The site on the Flavobacterium Activator of Hsp90 ATPase-like protein posed a mixed chemical problem: methionines and aromatic rings lay among acidic side chains and lysines, so a binder had to cover greasy surface while accommodating the charges around it.

Target sequence: MSAKIIHKTVNLKASPERVWQVLLESPYIEEWYAEFGEDLKVETDWSPGSKYRVVDKNGFGMIGKIAENVPMKTLSIEPEGMVKDHKDDFESAEAKQLKGNRETYWLSETAEGTKLDIESACSEEYADMMADMWDKALVIIKKLSEK

The starting design was a 69-residue helical minibinder: SAEELFEEAKELFESSNEAFLDYVAELREELAEAEEEGDEETAEELEEALKDINRYVITHVFFGKPEDQ

Here is the predicted structure of the unmutated complex.
């Protein structure tokens, strides 16, 4: 069974510094993450190898690690499992199926600002829903970045 | 019941992105109304359903779908 790779590209009239801020920092990240789930909060210190937890108010979410962080250029996250009832779950079938996936952001400076590329893995069954959620999140990212 | 609300959301999620999002928005609105009116039983039911729906979405969309049996 093969996963689908969602690739999105958007040109933003904003500096790479502002785009990076919108992608990583509160309250901006919570605003566009809302397109993927209610009340999602990010818990990480952003250093390569550190935990990357995305958890809602009820203790449900995803746990992974920062695979790469080159400020204002590349952020890559490797999911490792789920969070259930505020506890990390690396052993369930749900958790194990996330292994090998990656979510990566690239920023490139352009004459008008920044080009943002995103790649994310999802199952073929849900690729259309995932692509739609990303499109909506990117509208928010653009809005926040460009003012 | 919370289970019935969740199963409805699952069916919509698998068939229509727009219908799913509209349904979830309706449930959130109903929860807000139940909380404002002090209808604790309805609010609990809706909160439980929304929690299960949110977990389902996170599990299947944000970082890929678990391959289950």

All structures and binding effects here were predicted by computation, and none was measured. Each candidate was built on the best design so far, called the reference, and compared with it. Residues belong to the binder unless marked as the target's.

The first candidate was K65→L, in the loop after helix 3, where lysine only grazed target Q97 and S123. With this substitution, the target was predicted to find the binder a tighter partner. The pose shifted, and leucine settled against target E94, Q97 and L98, probably because it suited the leucine and side-chain methylenes there. L65 was carried forward.

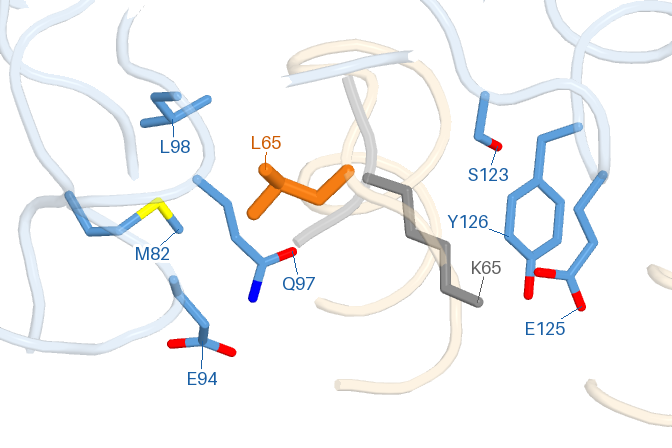
K65→L near target E94, Q97 and L98, with the old side chain gray, the new one orange and target residues blue. In every panel, a dashed line is a polar contact in that particular model; the description keeps to bonds found in a majority of the models.

R55→P + F62→Q changed two helix 3 residues: R55 lay against target F60, and F62 against target Y33, F36 and L40. For this variant, predicted binding deteriorated sharply. No reliable bound arrangement emerged. Proline may have disrupted the helix, and glutamine may have been too polar for the aromatic patch, but their effects could not be separated.

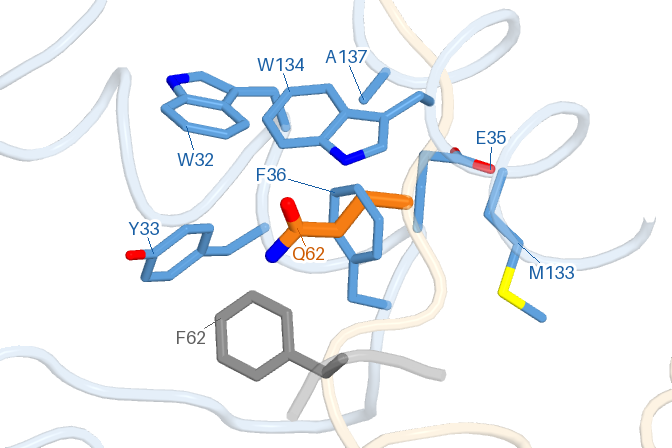
F62→Q, laid onto the earlier design's pose, near target Y33, F36 and M133.

F13→V + G64→Y altered a helix 1 ring that touched target Y126 and M129, and a loop glycine whose backbone hydrogen-bonded to target S2. The computed verdict was strongly detrimental. The binder could not be placed with confidence, so lost aromatic contact and crowding at the glycine remained only possible explanations.

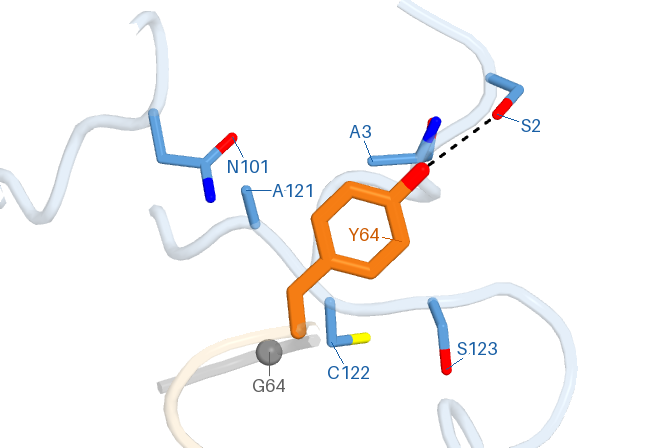
G64→Y near target S2, N101 and S123.

F63→L replaced a loop ring resting on target G61, M62 and M82. Its effect on binding was modelled, and the call was highly favorable. Leucine kept target M62 and M82, while V61 gained target F36 and F62 gained target M62, although a few other contacts lapsed. The smaller hydrophobic side chain plausibly let its neighbors seat better. This became the reference.

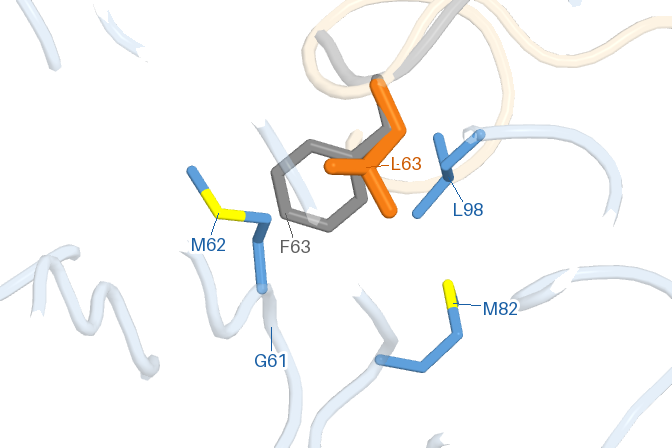
F63→L beside target G61, M62, M82 and L98.

In R55→L + L63→A, the outgoing arginine touched target F60 and the outgoing leucine target M62 and M82. The target was expected to find this candidate a looser partner. L55 still met target F60, but A63 reached only target M82. Alanine may have been too short, though the loss of arginine could also have mattered.

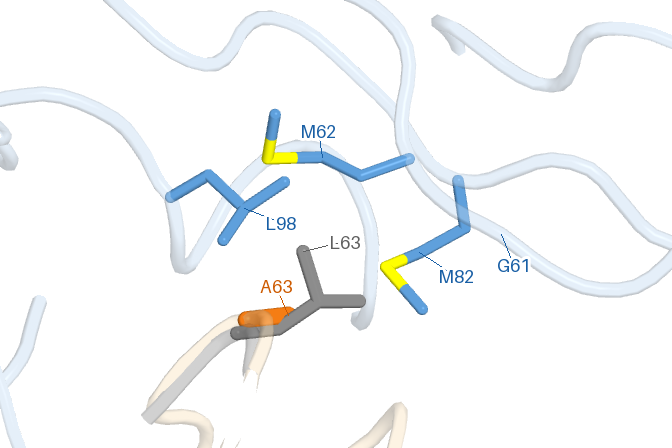
L63→A beside target M62 and M82.

R55→S + L63→P addressed the same two residues and their contacts with target F60, M62 and M82. Modelled binding fell steeply, and no dependable complex was obtained. Serine favors helices less than arginine does, and proline restricts the backbone, so either could have been responsible.

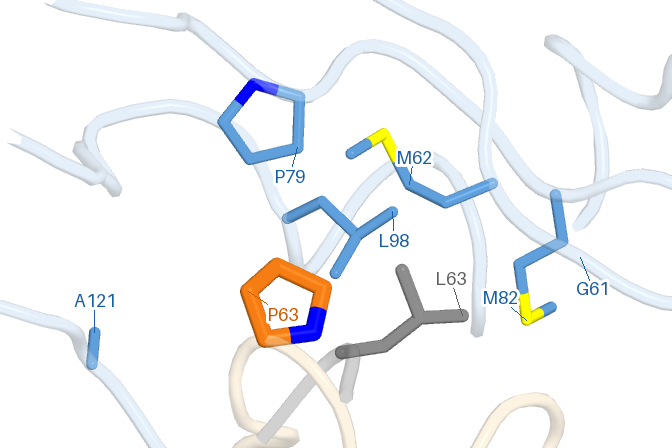
L63→P near target M62, P79 and M82.

V57→P exchanged a helix 3 valine in contact with target M133. The prediction came back severely detrimental. The binder had no convincing placement on the target. Proline lacks the amide hydrogen that a helix needs, and it likely distorted a segment carrying much of the interface.

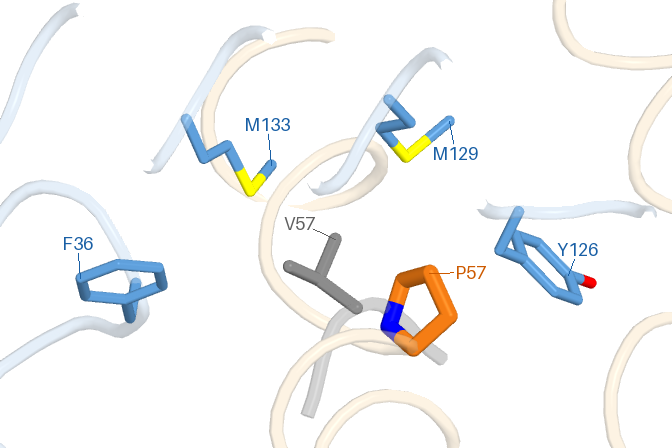
V57→P near target F36, Y126, M129 and M133.

L21→G removed a helix 2 side chain that leaned on target K136. The computed call on binding was about neutral. Glycine made no lasting target contact, which suggested that the leucine's contact had contributed little. The reference kept L21.

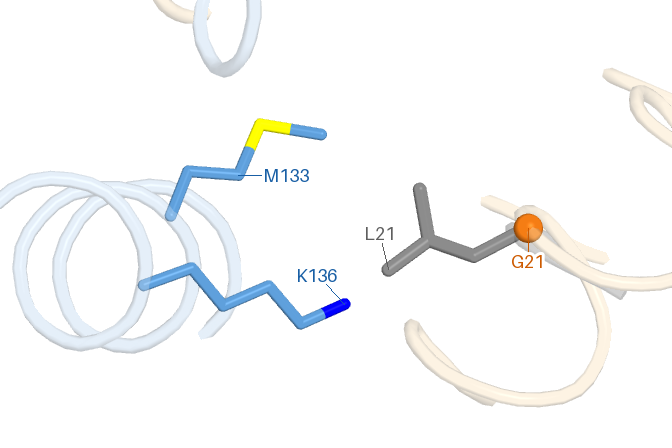
L21→G opposite target M133 and K136.

L31→R changed a helix 2 residue that had no consistent contact with the target. The resulting binder was predicted to be a tighter partner. Arginine formed a salt bridge with target E38, and another appeared between binder E47 and target K57. These pairings apparently outweighed the cost of bringing R31 near the positive charge of that same lysine. R31 joined the reference.

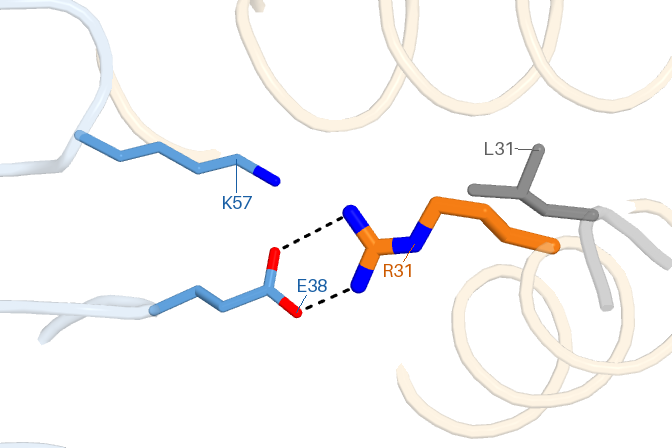
L31→R with target E38 and K57.

L21→F put a ring in place of the leucine touching target K136. Predicted binding persisted essentially unchanged. Phenylalanine spread across target M129, D132, M133 and K136, but the broader contact brought no clear benefit, for reasons the structure did not reveal. The reference stayed as it was.

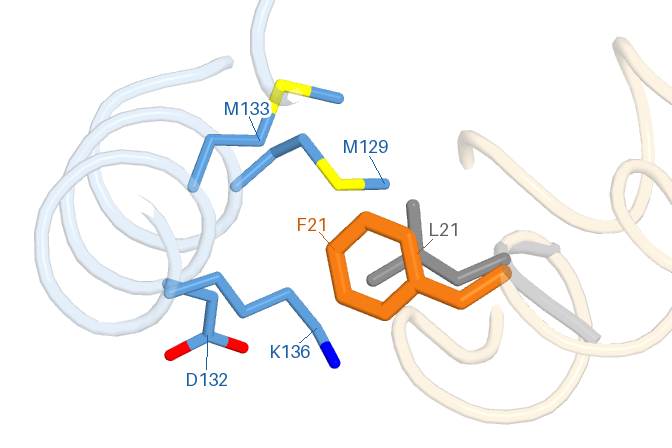
L21→F with target M129, D132, M133 and K136.

F13→V + G64→W again replaced the ring against target Y126 and M129 and the glycine bonded to target S2. The modelled verdict was heavily detrimental. V13 retained only target M129, while tryptophan lay across target A3, N101, A121, C122 and S123. Elsewhere, I58 lost target L40, F62 lost target V54, and E67 lost its backbone hydrogen bond to target E125. The bulky ring may have displaced its neighbors, but neither substitution was tested alone.

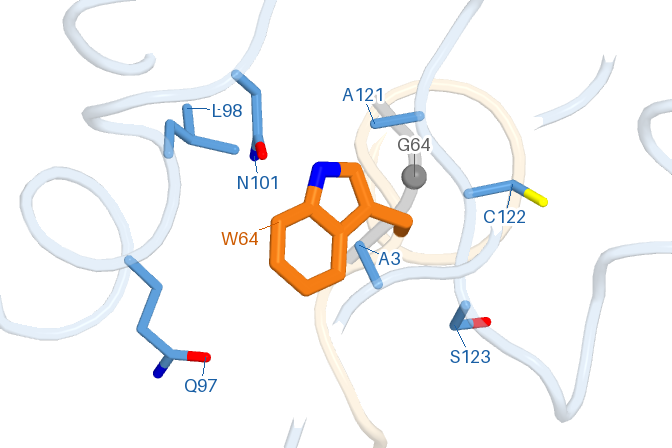
G64→W among target A3, N101, A121, C122 and S123.

E67→S shortened a loop glutamate that hydrogen-bonded to target Y126 and, through its backbone, to target E125. Evaluated for binding, it drew a roughly neutral prediction. Serine kept the backbone bond, added a hydrogen bond to target E125 and rested against target Y126. This looked like an even trade of polar contacts, and the candidate was set aside.

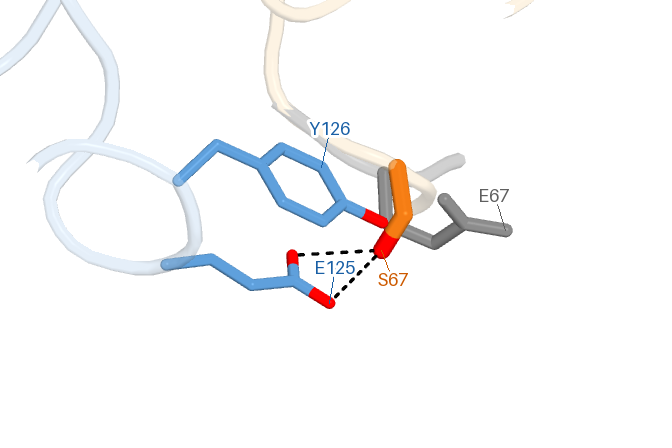
E67→S beside target E125 and Y126.

F62→S took out the helix 3 ring nestled among target Y33, F36 and V54. The target was predicted to hold this binder more loosely. Serine touched target F36 and hydrogen-bonded to its backbone, but the other ring contacts vanished, and I58 lost target L40 and D56. The hydrogen bond apparently could not replace buried hydrophobic surface, consistent with the earlier candidate containing F62→Q.

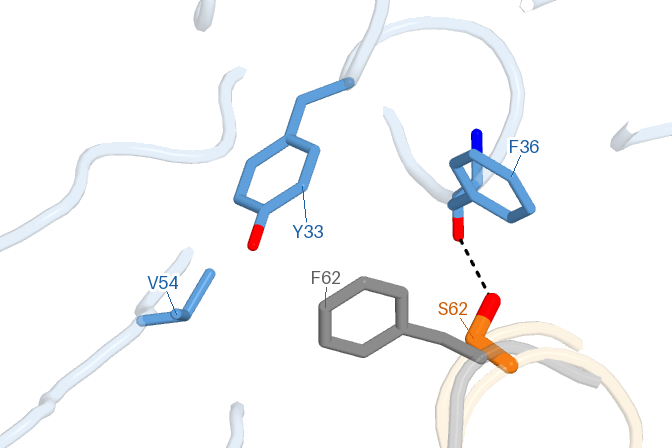
F62→S with target Y33, F36 and V54.

R28→F replaced a helix 2 arginine that lay along target E38 and formed a salt bridge with it. For this variant, computed binding weakened. Phenylalanine still touched the glutamate but could not pair with its charge, so the salt bridge was probably the valuable part of that contact.

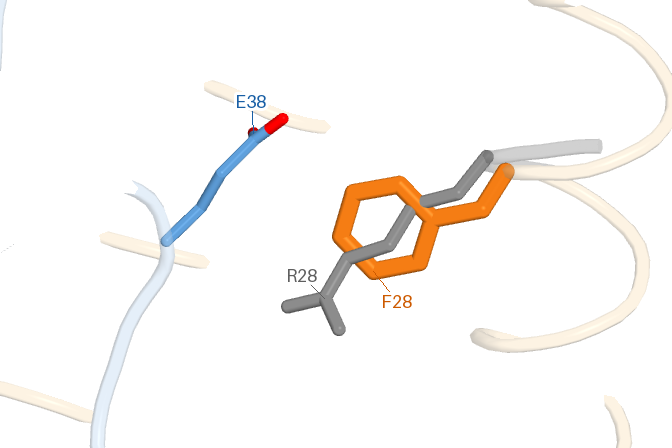
R28→F next to target E38.

L21→F + E67→S combined two earlier substitutions, at the leucine touching target K136 and the glutamate bonded to target E125 and Y126. The predicted verdict was beneficial. F21 and S67 made the same contacts as they had separately, and binder E14 now touched and hydrogen-bonded to target Y126. Since each had been about neutral alone, small gains may have added up, or the pair may have subtly reseated the binder. Both were carried forward.

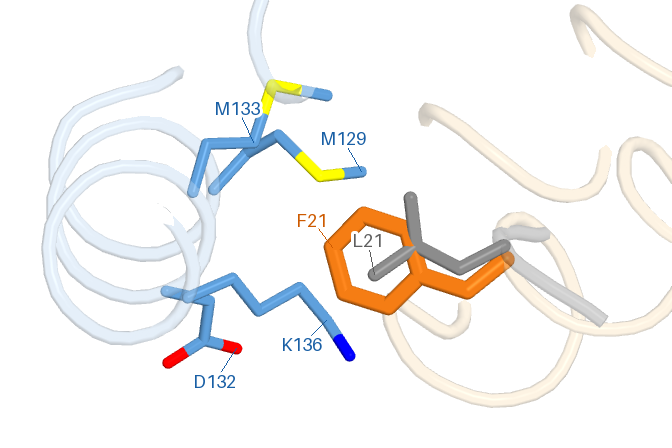
L21→F, one of the paired substitutions, with target M129, D132, M133 and K136.

V57→K placed a charge at the helix 3 position touching target M133. The modelled call on binding was unfavorable. Lysine kept that contact and hydrogen-bonded to the backbone of target E35, while binder L63 lost a contact with target L98. Partly burying a charge beside methionine may have cost more than the new bond returned.

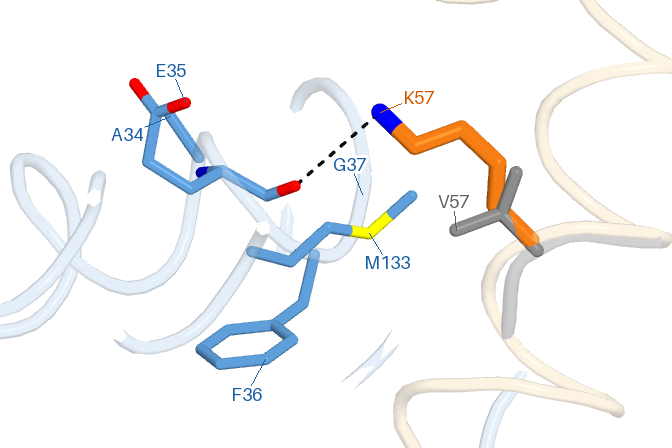
V57→K near target E35, F36 and M133.

The best design overall carried L21→F + L31→R + F63→L + K65→L + E67→S. It was predicted to bind far better than the starting design, with a confidently modelled interface.

Final sequence: SAEELFEEAKELFESSNEAFFDYVAELREERAEAEEEGDEETAEELEEALKDINRYVITHVFLGLPSDQ

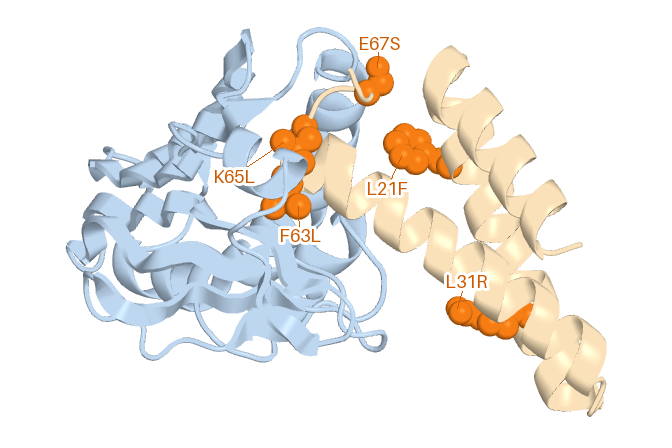
The whole final complex, with the target pale blue, the binder pale orange and side chains that differ from the start as orange spheres.

Taken together, the predictions favored a hydrophobic interface carried by helix 3 and the following loop, with side chains sized to fit. That meant valine at 57 against target M133, an aromatic ring at 62 among target Y33, F36 and V54, leucine in preference to phenylalanine at 63 against target M62 and M82, and leucine at 65 beside target L98. On helix 2, they favored arginines at 28 and 31 to pair with target E38. Phenylalanine at 21 and serine at 67 helped clearly only together.

The predictions argued against proline or lysine at 57, a small polar residue at 62, and loss of the charge at 28. Keeping F13, R55 and G64 was also the safer choice, although each was only ever changed alongside another residue, so their individual importance remained unresolved.